Interviewer: The target is a PDZ domain-containing protein from Ixodidae, the hard ticks, and the chain here may be only one domain of it. The binder is a nanobody.
Target sequence: MDGRMRVTVRRTKPVLGIAIEGGNNTSQQLPRIISIHDSGAASEAGGLQTGHVILEVQGVSTRRMSHGHVAKMIADAYYGSPGGVSLLVGQGPARPRRQSVMIVDD
Starting nanobody: QVQLQESGGGLVQAGGSLRLSCAASGITISGNMMAWYRQTPGKQRERIAIILSSGRIEYVDSVKGRFTISRDDAKNTMYLQMNSLIPEDTAVYYCNLLALPGGRLRFFWGRGTQVTVSS

Co-folded model of the target and the binder:
Amino acid sequence: MDGRMRVTVRRTKPVLGIAIEGGNNTSQQLPRIISIHDSGAASEAGGLQTGHVILEVQGVSTRRMSHGHVAKMIADAYYGSPGGVSLLVGQGPARPRRQSVMIVDD
Amino acid sequence: QVQLQESGGGLVQAGGSLRLSCAASGITISGNMMAWYRQTPGKQRERIAIILSSGRIEYVDSVKGRFTISRDDAKNTMYLQMNSLIPEDTAVYYCNLLALPGGRLRFFWGRGTQVTVSS
């Protein structure tokens, strides 16, 4: 089963509301969603789940992106245009949690 | 400690100009998203200008052509040049930074600077 889906989160709220871990510079080489905040646009849009691996941001593969690069690209897409951010997500293998990095509006 | 400090606000006649500054300490602004917001009493804070982490700049229509956002990475400072000011520009102006301290992506805000445009 493919398990991949494309989710677009438009800027309907002041915050996107996801936290991710991983990137090619970490032991979790593909970025993974570790939480989705109830008050954010991602929760409102639906389709994203904790545990999803982010395969593409704005149609660009995350395979060679560091954690900071992925986080900034997601943020630029969400906060920089009315079209929001487009994510291709899939299910990934279970992996030990190593380093937690969040994209939230504190 | 990450801190943002706005300055340059004040009282100005309609048609006049002001230059706002936002000095950052505790973090480097280069490569990070920064924005200017403004807020009038009783209304939600409105983003009016942004420099994305890619370097791309966007403005809302109401300030386009009159306001210019820029930054000086060597001084770790962002600016907002505001020309052709009108009374509707009266607001508290806030500096905003999105950065990755300790590997966590977080927003930081300044305390704001008042701009008052009189007719």
Where does the nanobody sit, and how firm is the evidence?

Designer: It sits on helical residues His67, Gly68, Ala71, Lys72, Ala75, Asp76, Tyr79 and Gly80, with Arg11, Pro14 and Val15 in nearby loops. Structures and binding effects alike are computed predictions; nothing here is measured. Numbering simply runs along each chain, not by an antibody scheme.

Interviewer: What holds the modelled complex together at the start?

Designer: In the nanobody's CDR1, Met33 packs against Ala75, Asp76 and Tyr79, while Gly31 and Asn32 hydrogen-bond to Lys72. In CDR2, Leu52 covers Asp76 and Gly80, and Ser53 and Ser54 bond to Asp76. In CDR3, Leu98 and Phe107 pack on Tyr79, and Leu100 on Gly68 and Ala71. Framework Arg47 bonds to the backbone of Tyr79, though it lies near the like-charged Arg11.

Interviewer: Take S54V first. What does that serine do?

Designer: Ser54, in CDR2, makes a hydrogen bond to target Asp76 through its backbone. The edit is predicted to be neutral, so the working design stays as it is. Val54 keeps the same bond, which probably explains the small effect: the backbone does the work, not the side chain.

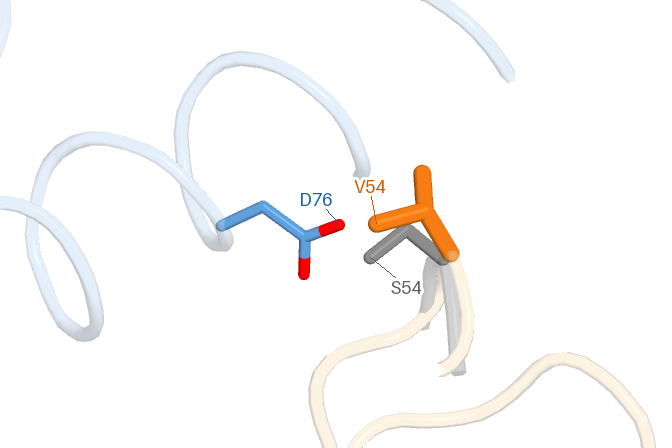
S54V in close-up, with the old side chain gray, the new one orange and target residue Asp76 blue. In every panel, a dashed line is a polar contact in that particular model; some don't hold up in repeat predictions, and the text doesn't count them.

Interviewer: Next is R104F, in CDR3.

Designer: Arg104 lies against target Met102. Swapping it leaves predicted affinity about level, and the edit is not kept. Phe104 packs on Val101 instead, so one nonpolar contact seems to replace another.

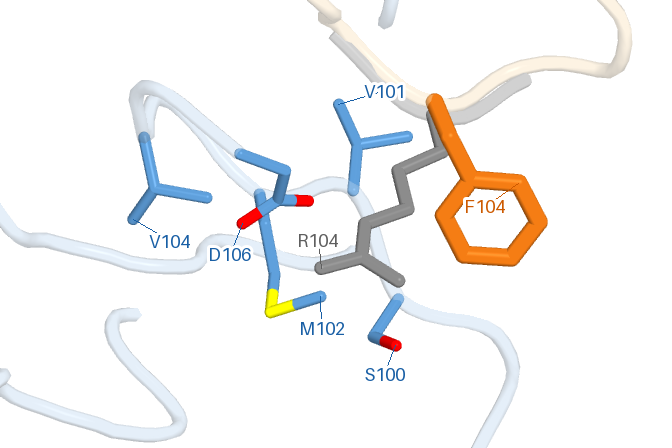
R104F, shown with target residues Ser100, Val101, Met102, Val104 and Asp106.

Interviewer: Now S53Q, one position before the serine we began with.

Designer: Ser53 packs on Lys72 and reaches Asp76 with both its backbone and its side chain. This mutant is predicted to bind far worse, and the serine stays. The model can't place Gln53 reliably, so there are no new contacts to read; the cost may be fitting a longer polar chain here.

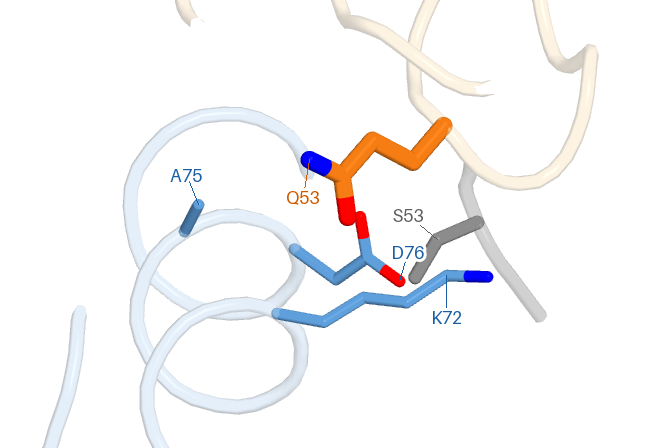
S53Q, shown with target residues Lys72, Ala75 and Asp76.

Interviewer: What about M33R in CDR1?

Designer: Met33 packs on Ala75, Asp76 and Tyr79. The edit is expected to hurt badly, so methionine remains. Arg33 has no trustworthy placement. A likely reason is that a charged side chain is a poor substitute for a nonpolar one against Ala75 and Tyr79, even with acidic Asp76 nearby.

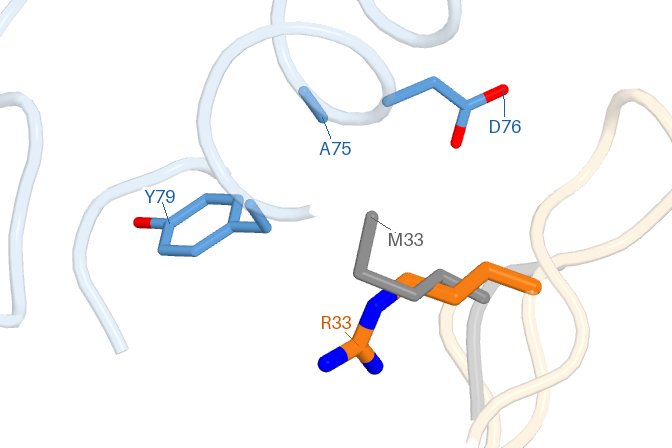
M33R, shown with target residues Ala75, Asp76 and Tyr79.

Interviewer: Then a pair, E58R and G103M.

Designer: Glu58, in CDR2, makes only slight contact with Gly80, and Gly103, in CDR3, grazes His67 and Met102. Together the edits are predicted to bind better, and both enter the working design. Arg58 now bonds to the backbone of Gly80, and Met103 packs on Val101, although Met33 loses its packing on Ala75 and Asp76. Both new side chains are longer and probably reach more of the target, but the pair can't tell us which one matters.

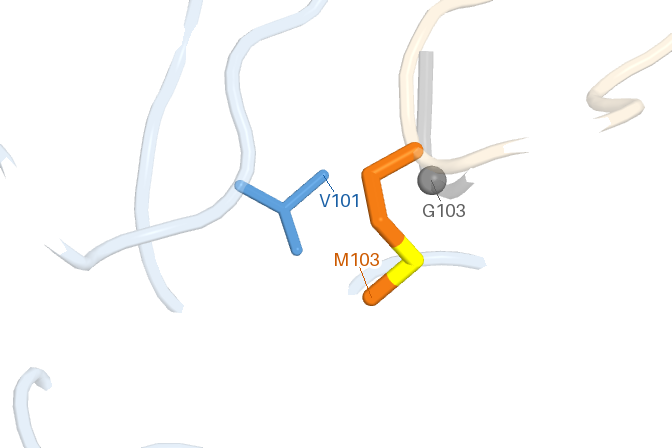
G103M, shown with target residue Val101.

Interviewer: Another pair, L105W with F107Y, both in CDR3.

Designer: Leu105 packs on target Ala71 and Ile103, and Phe107 on Tyr79. The mutant is inferior by the score, and by a wide margin, so neither edit is kept. Neither new side chain is placed with confidence. Tryptophan's bulk or tyrosine's added polarity could be to blame; the pair doesn't separate them.

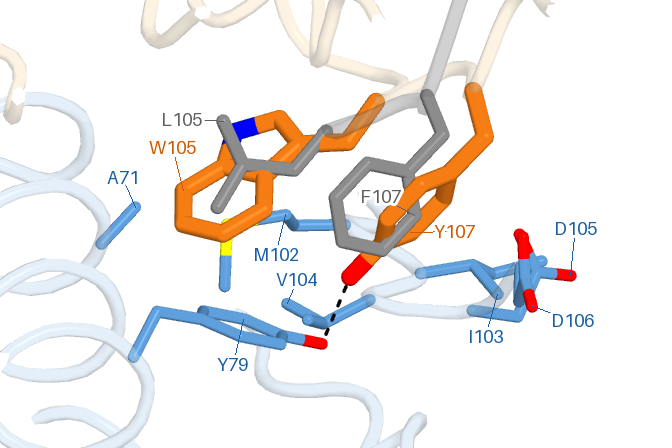
L105W and F107Y, shown with target residues Ala71, Tyr79, Met102, Ile103, Val104, Asp105 and Asp106.

Interviewer: And N32S with R104K?

Designer: Asn32 hydrogen-bonds to Lys72, while Arg104 now has only light contact with Met102 and Ile103. Predicted affinity falls sharply, and the working design is unchanged. With no dependable placement for Ser32 or Lys104, the cause stays open. Serine is shorter and may not reach Lys72, but that is a guess.

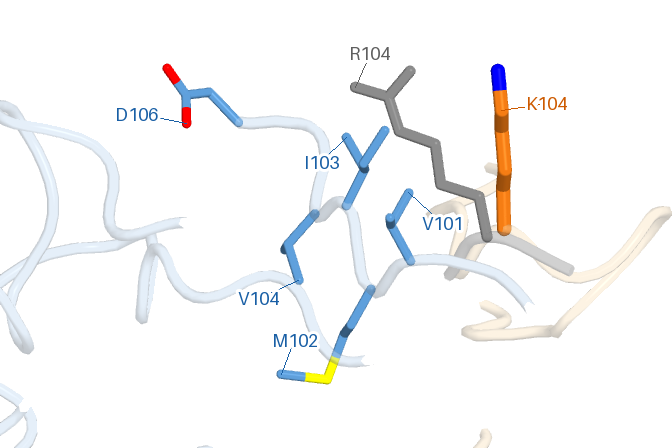
R104K, shown with target residues Val101, Met102, Ile103, Val104 and Asp106.

Interviewer: Next, M33F together with L105R.

Designer: In the working design Met33 packs on Tyr79, and Leu105 on Ala71 and Ile103. The double edit is predicted to be strongly deleterious and is dropped. The model settles on no position for either side chain. Putting a charge where Leu105 makes nonpolar contacts is a plausible culprit, though M33F can't be cleared.

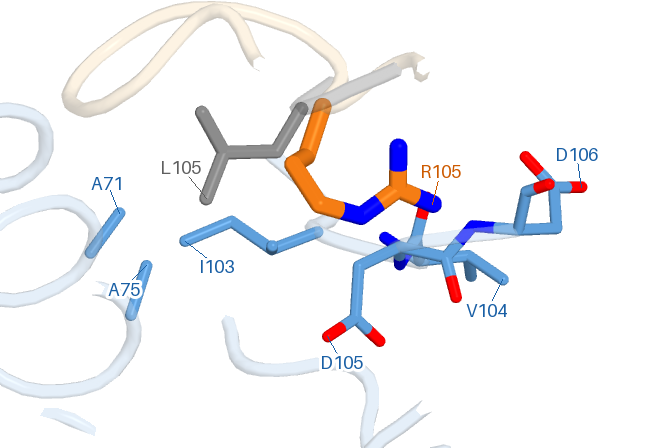
L105R laid onto the earlier design's pose, shown with target residues Ala71, Ala75, Ile103, Val104, Asp105 and Asp106.

Interviewer: L100Y comes alone. What does Leu100 contribute?

Designer: Little by now: it just brushes Gly68. Even so, the mutant is predicted to bind worse, and leucine stays. Tyr100 gains a hydrogen bond to His67 and packs on His67, Ala71 and Met102. Elsewhere, Asn32 loses its bond to Lys72 and Leu105 its packing on Ala71. The bulkier ring may gain its contacts at its neighbors' expense.

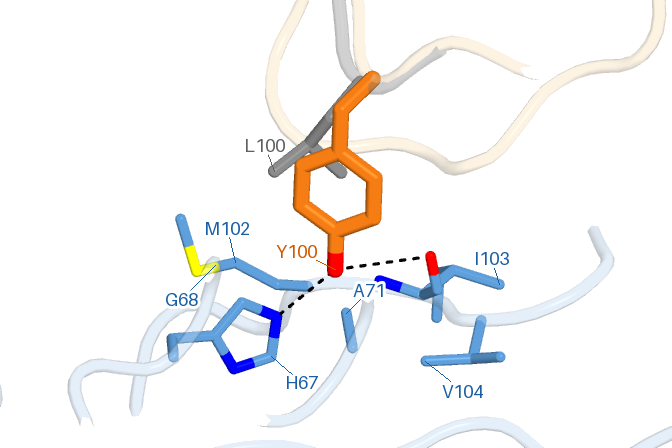
L100Y, shown with target residues His67, Gly68, Ala71, Met102, Ile103 and Val104.

Interviewer: L105I is a gentler change, one nonpolar side chain for another.

Designer: Leu105 packs on Ala71 and Ile103. The edit is still expected to hurt, so it goes no further. The nanobody shifts on the target, leaving Ile105 just touching Tyr79. Met33, Leu52 and Leu100 pick up packing on Ala75, Tyr79 and Lys72 respectively, but Asn32 loses Lys72. Side-chain shape, not just greasiness, seems to count here.

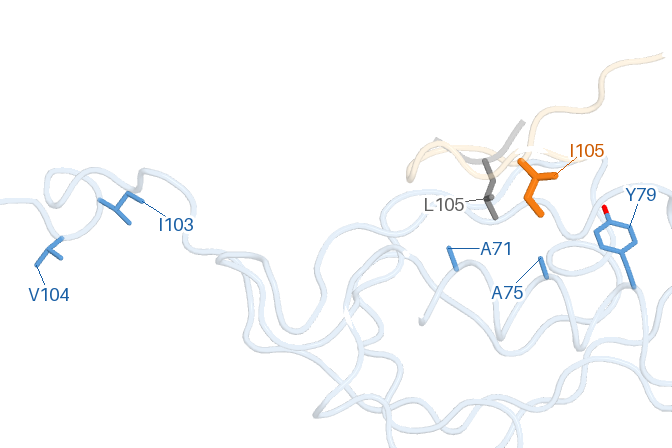
L105I, shown with target residues Ala71, Ala75, Tyr79, Ile103 and Val104.

Interviewer: How does L98Y with R104W fare?

Designer: Leu98 packs on Tyr79, and Arg104 lightly meets Met102 and Ile103. The mutant is far inferior by the score, and both original residues stay. Neither replacement gets a reliable position. Both are large aromatics that may crowd the loop, but the contacts can't show which does the harm.

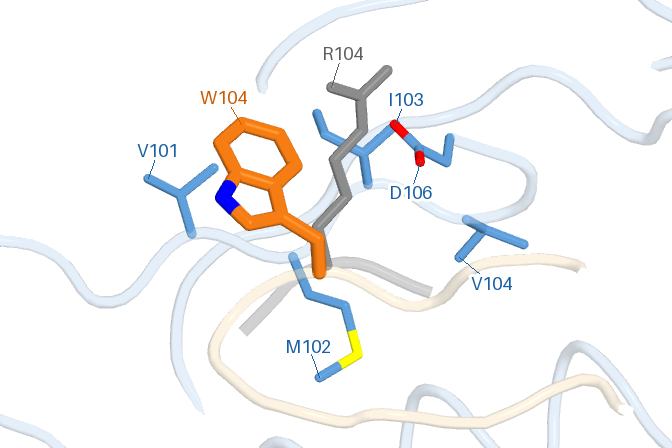
R104W, shown with target residues Val101, Met102, Ile103, Val104 and Asp106.

Interviewer: P101S, also in CDR3?

Designer: Pro101 has no steady contact with the target. The edit is predicted to be beneficial, and it joins the working design. Ser101 makes no steady contact either, so the interface doesn't explain the gain. Serine is less rigid than proline, which might let the loop settle differently, but that is speculation.

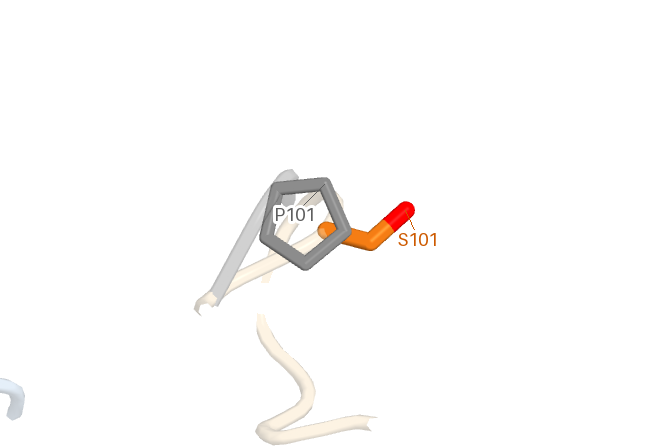
P101S, with no target residue close enough to be drawn.

Interviewer: Now L52S with F107M.

Designer: Leu52 packs on Asp76 and Gly80, and Phe107 on Val15 and Tyr79. Together the edits are predicted to bind much worse, and neither is adopted. Both new side chains lack a confident placement. The pair gives up a nonpolar side chain at 52 and an aromatic ring at 107, and either loss could matter.

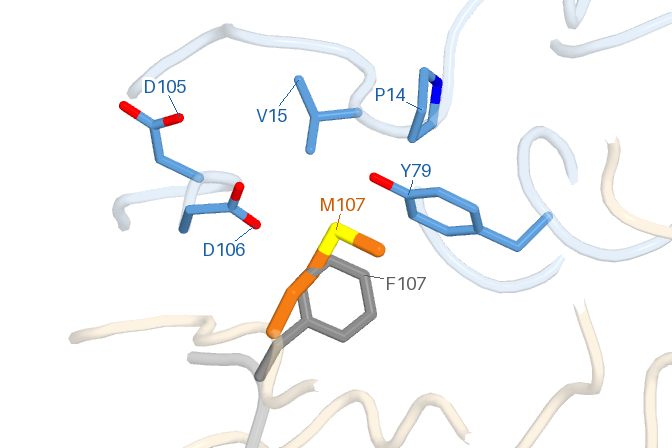
F107M, shown with target residues Pro14, Val15, Tyr79, Asp105 and Asp106.

Interviewer: L98I with R104K?

Designer: Leu98 packs on Tyr79, and in this working design Arg104 forms a salt bridge with target Asp106. Predicted affinity drops heavily, so both stay put. The model offers no sure position for Ile98 or Lys104. Lysine keeps the positive charge, so charge alone doesn't account for the result, and the two effects remain tangled.

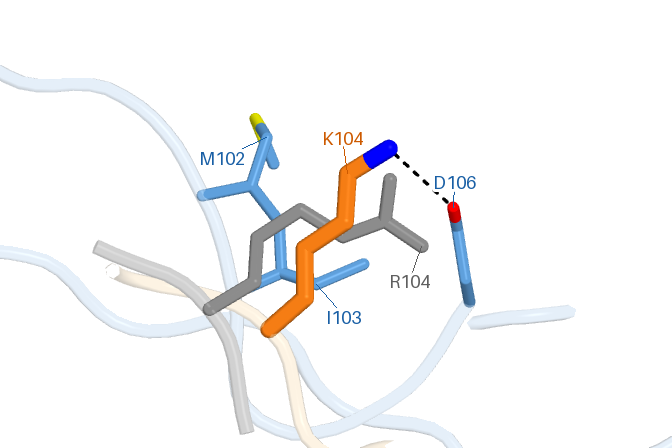
R104K, shown with target residues Met102, Ile103 and Asp106.

Interviewer: M103A with R106K: the first of these trims a methionine added earlier.

Designer: Met103 currently has slight contact with His67, and binder Arg106 has no steady contact. The mutant is predicted to bind worse, and Met103 and Arg106 remain. Ala103 only skims His67 and Val101, Lys106 still touches nothing steadily, and Leu105 gains packing on Met102. The smaller side chain at 103 probably offers less surface, though R106K may contribute.

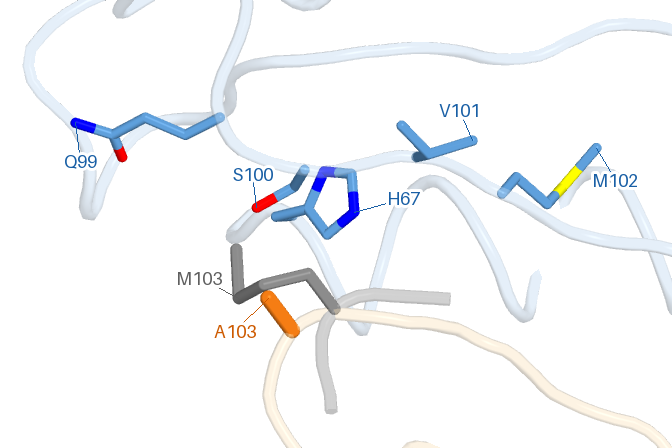
M103A, shown with target residues His67, Gln99, Ser100, Val101 and Met102.

Interviewer: Back to position 53, this time with S53R.

Designer: Ser53 still packs on Lys72 and bonds to Asp76 through backbone and side chain. The edit is predicted to be severely deleterious, and serine holds its place. Arg53 can't be positioned with confidence. A positive charge beside Lys72 may be unwelcome, and Asp76 evidently doesn't make up for it.

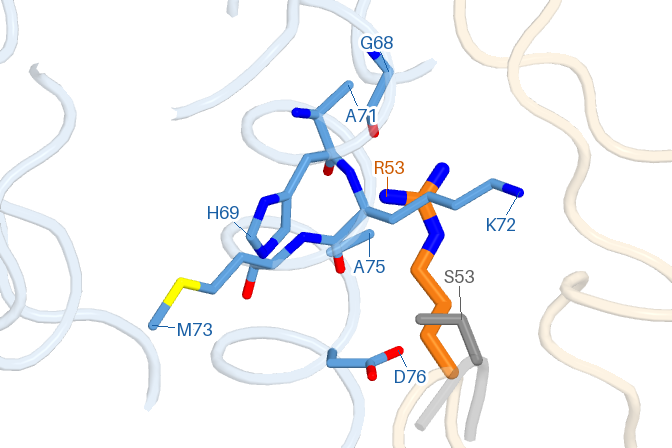
S53R laid onto the earlier design's pose, shown with target residues Gly68, His69, Ala71, Lys72, Met73, Ala75 and Asp76.

Interviewer: And S53F, at the same serine with the same contacts?

Designer: This one is predicted to bind better, and Phe53 is carried forward. It packs on Lys72, Ala75 and Asp76 and keeps the backbone bond to Asp76. The serine side chain's bond to Asp76 is gone, as is Gly31's backbone bond to Lys72. Broad nonpolar packing probably outweighs those losses.

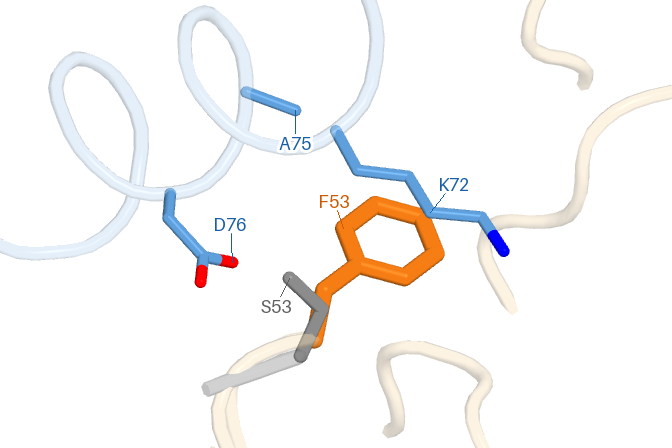
S53F, shown with target residues Lys72, Ala75 and Asp76.

Interviewer: M33R returns, now on the design carrying Phe53.

Designer: Met33 again packs on Ala75, Asp76 and Tyr79. The edit is again predicted to be far worse, so methionine stays. This time Arg33 can be seen barely meeting Tyr79, which fits the idea that a charged chain can't replace methionine's packing.

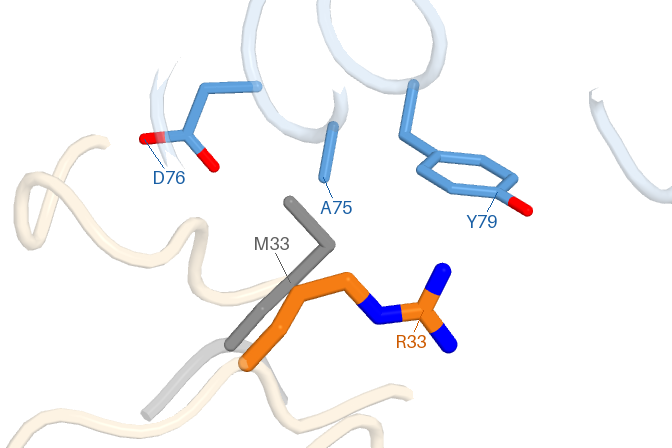
M33R on the design carrying Phe53, shown with target residues Ala75, Asp76 and Tyr79.

Interviewer: Which design is the overall best?

Designer: The one with S53F, E58R, P101S and G103M, predicted to bind far better than the start, with a confidently modelled interface.
Best design: QVQLQESGGGLVQAGGSLRLSCAASGITISGNMMAWYRQTPGKQRERIAIILFSGRIRYVDSVKGRFTISRDDAKNTMYLQMNSLIPEDTAVYYCNLLALSGMRLRFFWGRGTQVTVSS

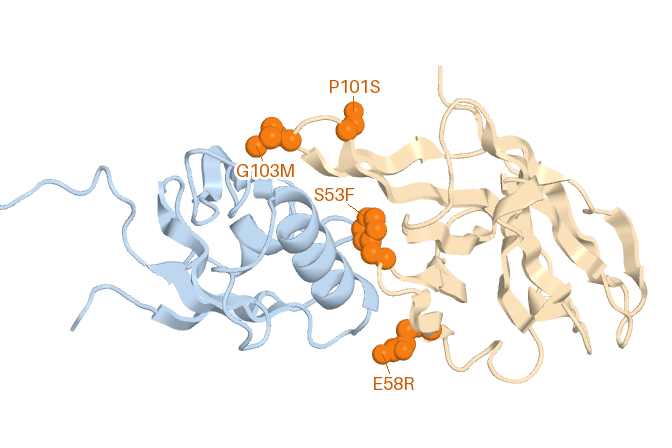
The whole complex, target pale blue and binder pale orange, with side chains that differ from the start as orange spheres.

Interviewer: So what does this target want from a binder?

Designer: The predictions favor a nonpolar surface against the helix around Ala71, Ala75 and Tyr79, plus hydrogen bonds at its edges. Position 33 wants methionine; arginine fails twice, while phenylalanine was tried only alongside L105R. Position 53 favors phenylalanine, which covers Lys72 and Ala75, over serine, and long polar or charged chains there look costly. Backbone bonds from 53 and 54 to Asp76 are worth keeping, and the side chain at 54 seems to tolerate change.

Interviewer: And CDR3?

Designer: Leucine is favored at 105, where even isoleucine loses ground, and at 100, where tyrosine does. Leu98 and Phe107 pack on Tyr79, and Leu52 on Asp76 and Gly80. Keeping all three is prudent, but they were changed only in pairs, so their separate worth is unproven. Met103 and Arg58 look useful, with the same caution. Arg104 accepts phenylalanine in the starting design, and its other edits all came with partners. Ser101 helps for reasons the contacts don't show. Above all, avoid placing charge where the binder needs nonpolar packing, and don't assume that a new contact pays for those it displaces.